Researcher: The target is the plasmid replication protein RepB from Gammaproteobacteria, possibly a single domain of it: MDKNAIKMLFDNGVVQAAEIIESPTKPMHWNIQFRLRNGSIEILEDSRGKGAKIYSKLDTAARAVNLIGFKSVSISMPTHMGQAIPKPEDFNLG

The starting design is an antibody Fv: VH: EVQLLESGGGLVQPGGSLRLSCAASGFTFSSYDMGWVRQAPGKGLEWVSSIMANDDRTYYADSVKGRFTISRDNSKNTLYLQMNSLRAEDTAVYYCAKEGGYTFSPPEYYWGQGTLVTVSS VL: DIQMTQSPSSLSASVGDRVTITCRASQYISNFLNWYQQKPGKAPKLLIYSASNLQSGVPSRFSGSGSGTDFTLTISSLQPEDFATYYCQQLLINPLTFGQGTKVEIK

The predicted pose of the binder on its target:
């Protein structure tokens, strides 16, 4: 679902929560997903393509969530056994 | 366990006012959207109002706009419905409803047992 | 406003029957549809969310299908405790309208 559709649903009270998750296909990159009123989960899609929108920085993802109208957002940090984990200096959260 | 206990119903004359309360327990009240649904005797369900957990935005059915006000007090775990300028067609059982929240847990929709509002002269 | 039309308004059926209830939205609602069961003197109970997802604790004889404007609740083998009134509700556009209900009675 693209940003314009999510914004329309948010303004109508349909989008209940936002969450930033690690991309399943690109380590240390981020997707945004939304919990909707009917219980479904929708991922934010790239407006140019048909795939999930991928953010290289958490702060950019958080700003996108805030621009929709959210006052808060959850971040699901991955558990990586033996994999590289983003360090605090890799984040710039405003 | 989730509990929703409505109160404040009763008999009132047309043009009168009532305030309904819904005491909530068994969940983090401030994290969940809440609403009111009513059912006139022998009739179907009618959504009345909702209030969003994120920012307290409110939404109303056209039949009650300007007369009813939904509000919440997170410090008391209580949902309210202020009903003014009551009409006979507002006669119904009023249910408090816990809707979805800003969590990614599976949805849990709960309804209280209702409180009866009777508007008659 | 989105109008929700249920069919039939009532039906009579025997234990063991397959029961089908339909709900039609006046506008596209994707899968933003819940099904509720209500017994006399009780609050409604959620059966199905997102048109087809079974709520926890609801028997598997209940199923939901459809997307867009046309939706179906099916009870594959009616049980004595299933005699109730059933409601659909759309959750996409305020006001969050319900169907008028379908009463399922003993034949």

How does it sit on the target?

Modeller: All structures and binding effects described here are computed predictions, not laboratory measurements. Numbering is sequential along each chain; H: and L: mark the binder's heavy and light chains, and target residues have no prefix.

In CDR-H3, H:Phe104 lies across target strands, against Ala17 to Glu19, Gln33 to Arg35, and Ile41. CDR-H2 meets Phe10 to Gly13 and Lys71, while the light chain gathers around the loop carrying Arg37 and Asn38. This design is our template, and any variant predicted to improve on the template replaces it.

Researcher: What happens with H:threonine 103 to serine?

Modeller: Affinity is expected to stay about the same, so the template stands. The threonine only grazes Ala17 and Arg35. Serine, a methyl group smaller, hydrogen-bonds to Arg35 through its backbone, and the light chain gains contacts with Asn38 and Gly39, but these bring no clear advantage.

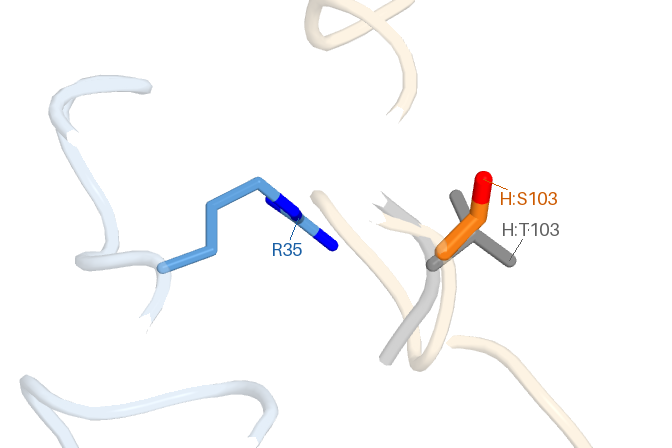
H:threonine 103 to serine near Arg35, with the old side chain in gray, the new one in orange and the target in blue. Only one of the repeated predictions is pictured each time, with dashes for its possible hydrogen bonds; the description keeps to bonds found in a majority of the models.

Researcher: And H:proline 107 to histidine together with L:phenylalanine 32 to methionine?

Modeller: The predicted effect is negative, and neither is kept. In the template, H:Pro107 rests on Gly39, and L:Phe32 in CDR-L1 covers Val14, Leu36 and Asn38. The variant cannot be placed reliably on the target. Losing proline's rigidity or the flat aromatic surface could be responsible, but their effects cannot be separated.

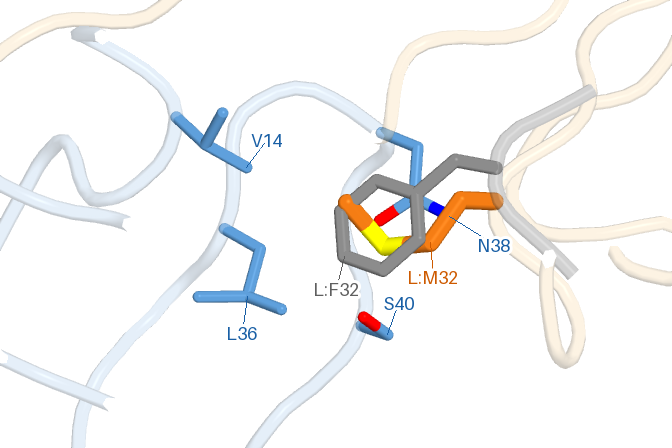
L:phenylalanine 32 to methionine, with target residues Val14, Leu36, Asn38 and Ser40.

Researcher: What about H:proline 106 to leucine?

Modeller: The predicted effect is neutral, and proline stays. Both residues merely brush Arg35, suggesting that a larger hydrophobic side chain finds little to bury at this CDR-H3 position.

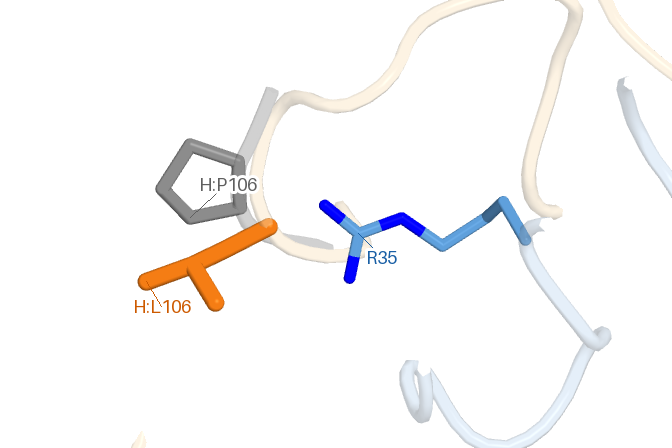
H:proline 106 to leucine, beside target Arg35.

Researcher: In CDR-L3, how does L:leucine 96 to serine fare?

Modeller: No real change in affinity is expected, so the template keeps leucine. It lies against Arg37, which the shorter serine hardly reaches. Leucine's particular fit there seems to contribute little.

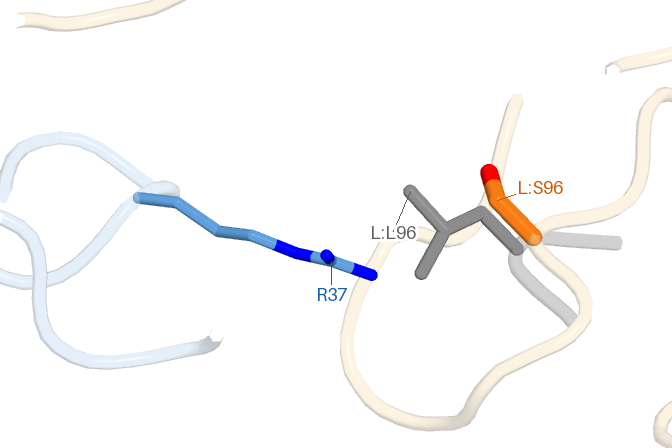
L:leucine 96 to serine, beside target Arg37.

Researcher: And L:leucine 96 to glutamate?

Modeller: This is expected to enhance affinity, and the variant becomes the template. Glutamate preserves the packing against Arg37 and adds a salt bridge to it, while L:Leu91 gains contact with Asn38. Pairing a carboxylate with the positively charged arginine is a plausible source of the gain.

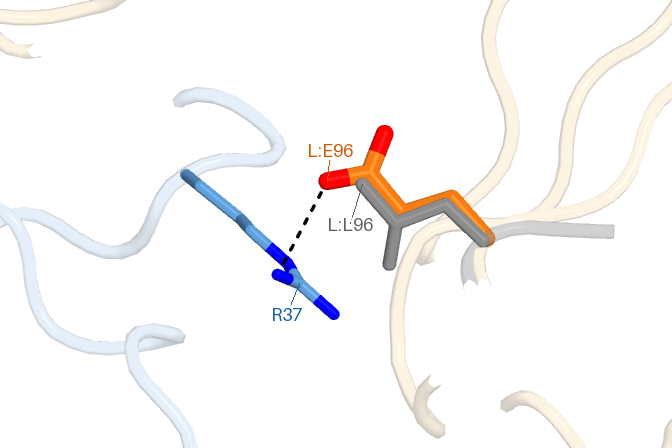
L:leucine 96 to glutamate, beside target Arg37.

Researcher: What does L:tyrosine 49 to tryptophan do?

Modeller: It is expected to reduce affinity and is dropped. Either ring at this framework position sits against Gly39, but with tryptophan, neighbouring L:Ser50 loses its hydrogen bond to the Asn38 backbone. The bulkier indole may nudge CDR-L2 out of position.

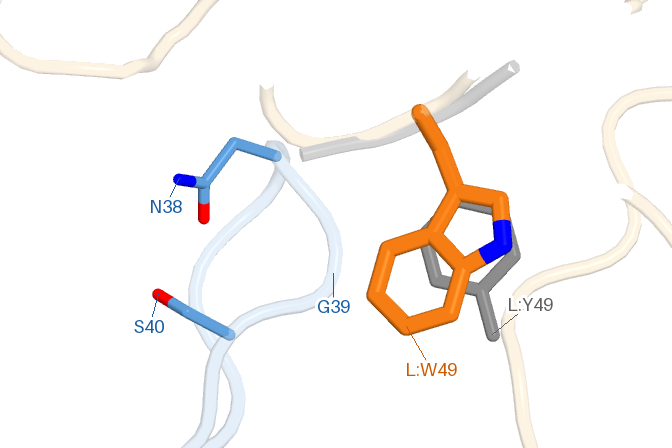
L:tyrosine 49 to tryptophan, with target residues Asn38, Gly39 and Ser40.

Researcher: How about L:glutamate 96 to isoleucine?

Modeller: The predicted effect is positive, and L:Ile96 enters the template. The salt bridge disappears while packing against Arg37 remains, so a charge is evidently not required. Isoleucine branches closer to the backbone than leucine and may fit the space better, though the contacts alone do not explain why it surpasses glutamate.

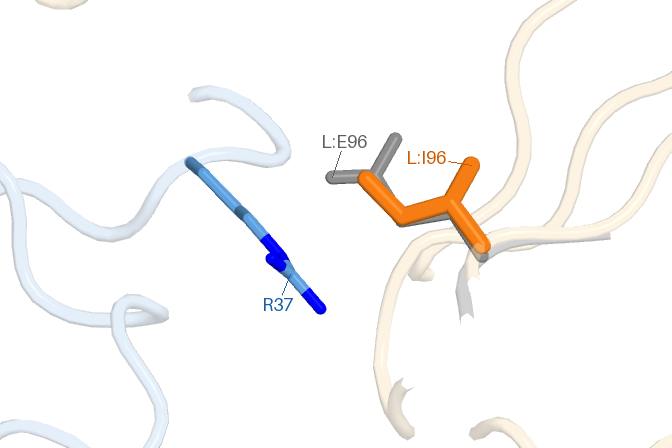
L:glutamate 96 to isoleucine, beside target Arg37.

Researcher: What comes of H:proline 106 to valine?

Modeller: Predicted affinity is essentially unchanged, and the template stays as it is. Valine removes the ring that constrains the backbone, yet has the same marginal contact with Arg35.

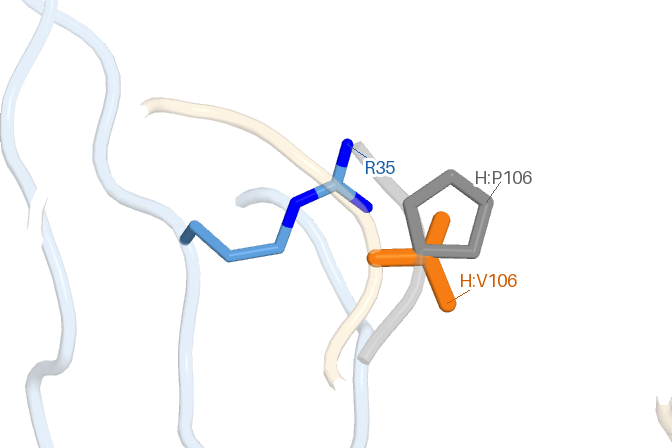
H:proline 106 to valine, beside target Arg35.

Researcher: And L:leucine 91 to phenylalanine?

Modeller: The predicted effect is strongly negative, so leucine remains. Phenylalanine keeps this CDR-L3 position's packing and backbone hydrogen bond with Arg37, and also reaches Asn38. Elsewhere, however, hydrogen bonds vanish between L:Asn94 and Arg37, L:Ser50 and Asn38, and H:Asn54 and Gly69. The larger ring may act as a wedge, gaining local contact while shifting both chains.

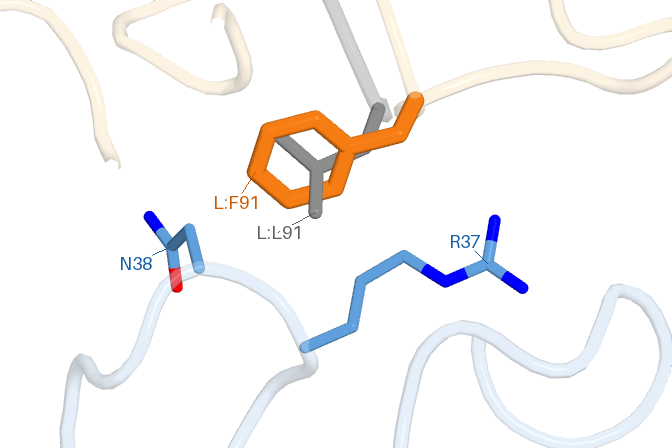
L:leucine 91 to phenylalanine, with target residues Arg37 and Asn38.

Researcher: Suppose H:glycine 101 to serine is combined with H:proline 106 to valine?

Modeller: Together they are expected to enhance affinity, and both join the template. H:Ser101 keeps glycine's backbone hydrogen bond to Gln16, H:Val106 still only skims Arg35, and H:Pro107 now leans on Gln16. Valine alone was neutral on the same template, which points to the serine or to the combination. Serine is less flexible than glycine and may help settle CDR-H3.

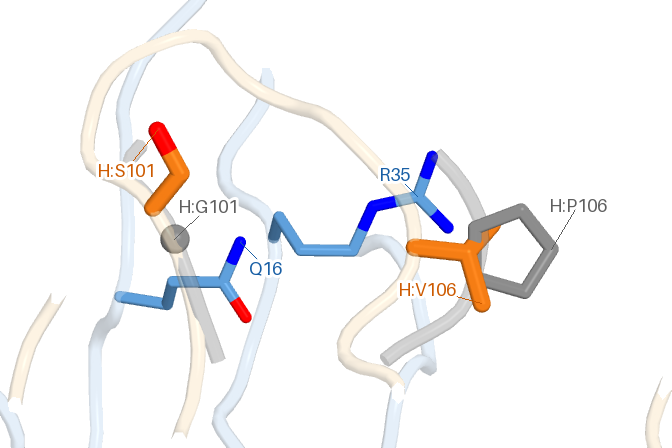
H:glycine 101 to serine and H:proline 106 to valine, with target residues Gln16 and Arg35.

Researcher: In CDR-H2, what about H:arginine 57 to tyrosine with H:tyrosine 59 to lysine?

Modeller: That pair is expected to reduce affinity sharply and is discarded. In the template, H:Arg57 lies against Phe10 and hydrogen-bonds to its backbone. H:Tyr59 covers Asp11 to Gly13, bonding to the backbones of Asp11 and Gly13. The variant has no dependable modelled placement. Bonds to a target backbone demand precise reach and direction, which the replacements may lack, although neither can be blamed individually.

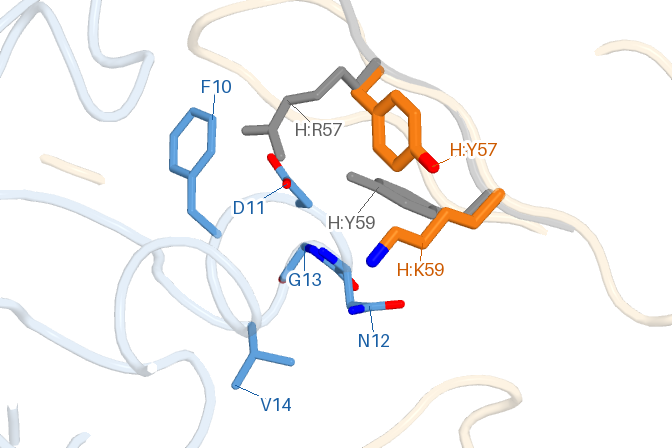
H:arginine 57 to tyrosine and H:tyrosine 59 to lysine, overlaid on the template's pose beside target residues Phe10 to Val14.

Researcher: What does H:threonine 103 to serine do on the current template?

Modeller: Here the predicted effect is negative, and threonine is retained. Its backbone now hydrogen-bonds to Ser74, whereas serine only grazes Ala17. H:Met52 gains contact with Gly13, but Gln16 loses its bonds to the backbones of H:Ser101 and H:Ser105, along with its packing against H:Pro107. Threonine's branch may support the loop's present shape, so a substitution that was neutral earlier can become costly once its neighbours change.

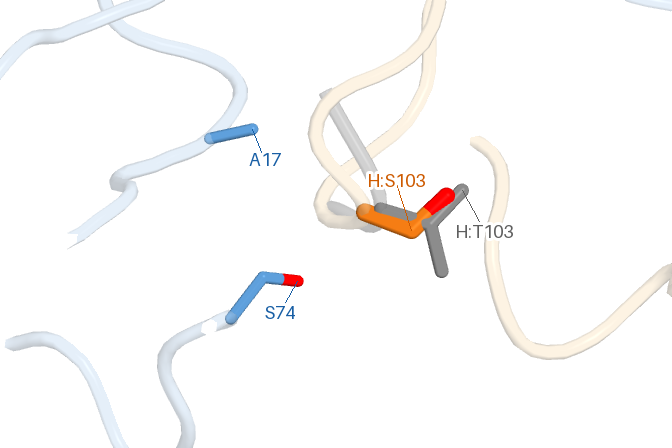
H:threonine 103 to serine, with target residues Ala17 and Ser74.

Researcher: And L:asparagine 94 to glutamine?

Modeller: A large reduction in affinity is expected, so asparagine stays. From CDR-L3 it hydrogen-bonds to both the Asn12 backbone and Arg37; glutamine keeps only the former. L:Phe32 gains contact with Arg37, but backbone bonds from H:Phe104 to Arg35 and from L:Asn31 to Asn38 go, as does the contact of H:Pro107 with Gln16. An extra methylene probably carries the amide too far to bridge its partners.

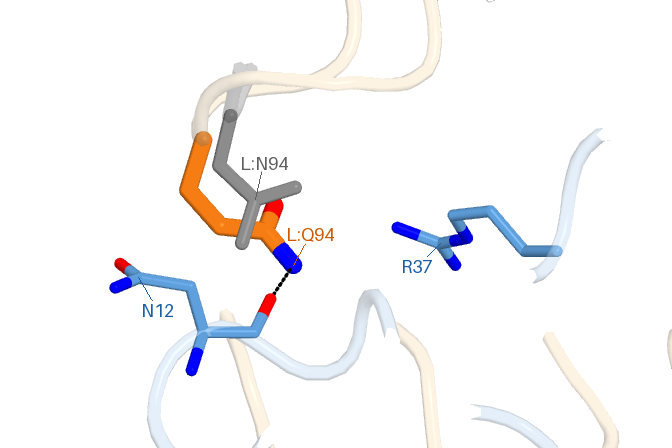
L:asparagine 94 to glutamine, with target residues Asn12 and Arg37.

Researcher: How does L:tyrosine 49 to asparagine fare?

Modeller: Its predicted effect is negative, and it is not adopted. Ring packing against Gly39 gives way to a hydrogen bond with the Asn38 backbone. The heavy chain gains contacts with Gly13, Gln16 and Arg35, but loses backbone bonds from H:Ser101 and H:Ser105 to Gln16 and from H:Phe104 to Arg35. Taken with the tryptophan variant, this suggests that tyrosine's size suits the site.

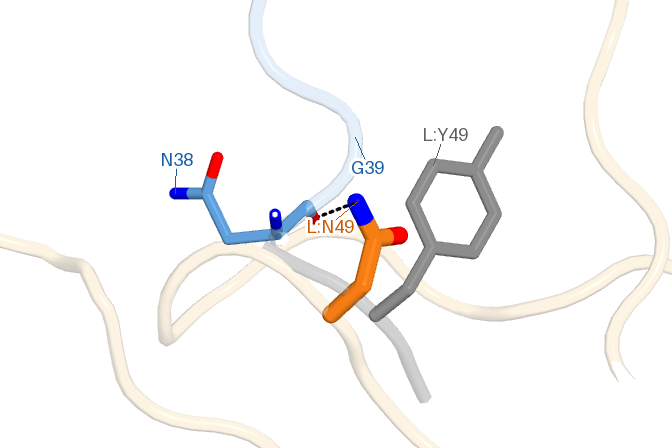
L:tyrosine 49 to asparagine, with target residues Asn38 and Gly39.

Researcher: What about H:tyrosine 102 to isoleucine?

Modeller: The substitution is expected to enhance affinity and goes into the template. Tyrosine rests against Ser72 at this stage, while isoleucine makes only glancing contact with Gln16, Ala17, Ser72 and Asn92. Those contacts do not account for the gain; perhaps CDR-H3 accommodates a smaller, branched residue more easily.

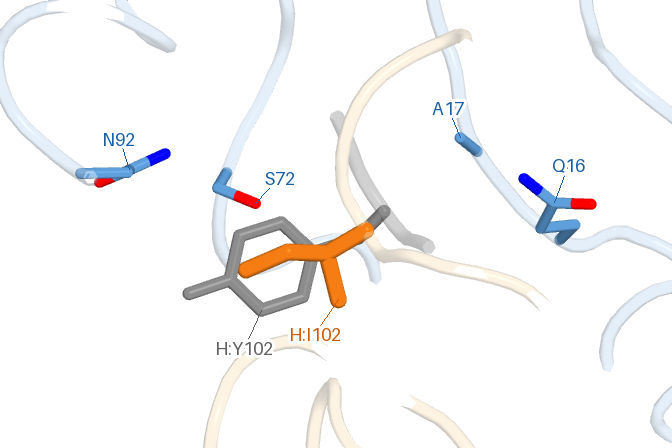
H:tyrosine 102 to isoleucine, with target residues Gln16, Ala17, Ser72 and Asn92.

Researcher: And H:tyrosine 109 to aspartate?

Modeller: This is expected to reduce affinity, so tyrosine is kept. It hydrogen-bonds to the Arg37 backbone, whereas aspartate makes no consistent target contact, probably because it is too short. H:Phe104 also loses its backbone bond to Arg35. New contacts from H:Ser105 to Arg35 and L:Tyr49 to Gly39 apparently do not compensate.

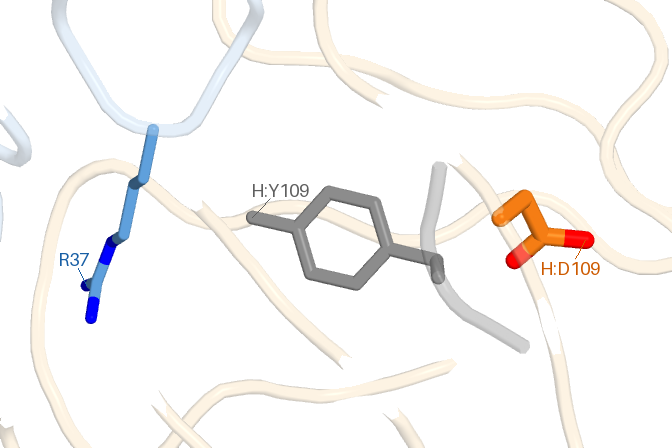
H:tyrosine 109 to aspartate, beside target Arg37.

Researcher: What happens with H:arginine 57 to proline?

Modeller: The predicted effect is strongly negative, and the template is unchanged. The variant's position on the target is too uncertain to describe its contacts. Proline has neither arginine's reach nor its hydrogen-bond donors, so it probably cannot hold Phe10, and it may also distort CDR-H2.

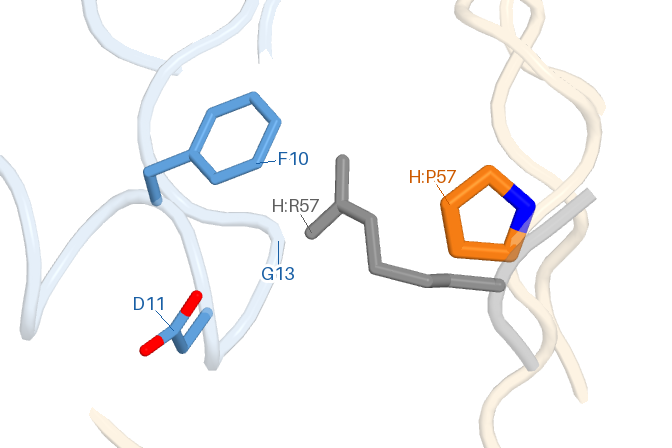
H:arginine 57 to proline, with target residues Phe10, Asp11 and Gly13.

Researcher: Which design comes out best overall?

Modeller: The one carrying H:glycine 101 to serine, H:tyrosine 102 to isoleucine, H:proline 106 to valine and L:leucine 96 to isoleucine. Relative to the start, the predicted effect is strongly positive, and the interface is modelled with confidence. Its sequence is: VH: EVQLLESGGGLVQPGGSLRLSCAASGFTFSSYDMGWVRQAPGKGLEWVSSIMANDDRTYYADSVKGRFTISRDNSKNTLYLQMNSLRAEDTAVYYCAKEGSITFSVPEYYWGQGTLVTVSS VL: DIQMTQSPSSLSASVGDRVTITCRASQYISNFLNWYQQKPGKAPKLLIYSASNLQSGVPSRFSGSGSGTDFTLTISSLQPEDFATYYCQQLLINPITFGQGTKVEIK

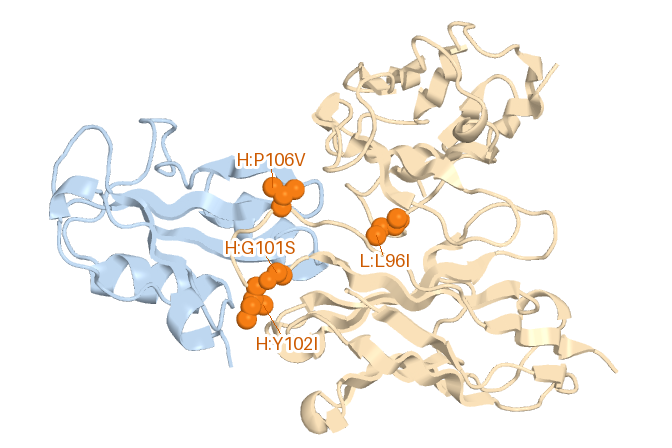
The whole final complex, with the target in pale blue, the binder in pale orange and side chains that differ from the start as orange spheres.

Researcher: So what does this target want from a binder?

Modeller: The predictions favor a close fit around the loop from Arg37 to Gly39: leucine at L:91, the short amide of asparagine at L:94, and tyrosines at L:49 and H:109. At L:96, isoleucine's packing is preferred even to a salt bridge. Along Phe10 to Gly13, they favor keeping H:Arg57 and H:Tyr59, long side chains that both pack and bond to the target backbone.

Across the strands, aromatic H:Phe104 provides broad contact, though no variant tests it. Around it, the favored loop has serine at H:101 and branched residues at H:102, H:103 and H:106, with backbone hydrogen bonds to Gln16 and Arg35. H:106 itself appears tolerant.

The predictions argue against extra bulk at L:91, extra length at L:94, a larger or much smaller residue at L:49, a short acid at H:109, proline at H:57, and serine at H:103 in the final loop. They also disfavor the paired replacements tried at H:57 and H:59, and at H:107 and L:32. A new local contact is worth little if it costs hydrogen bonds elsewhere in the interface.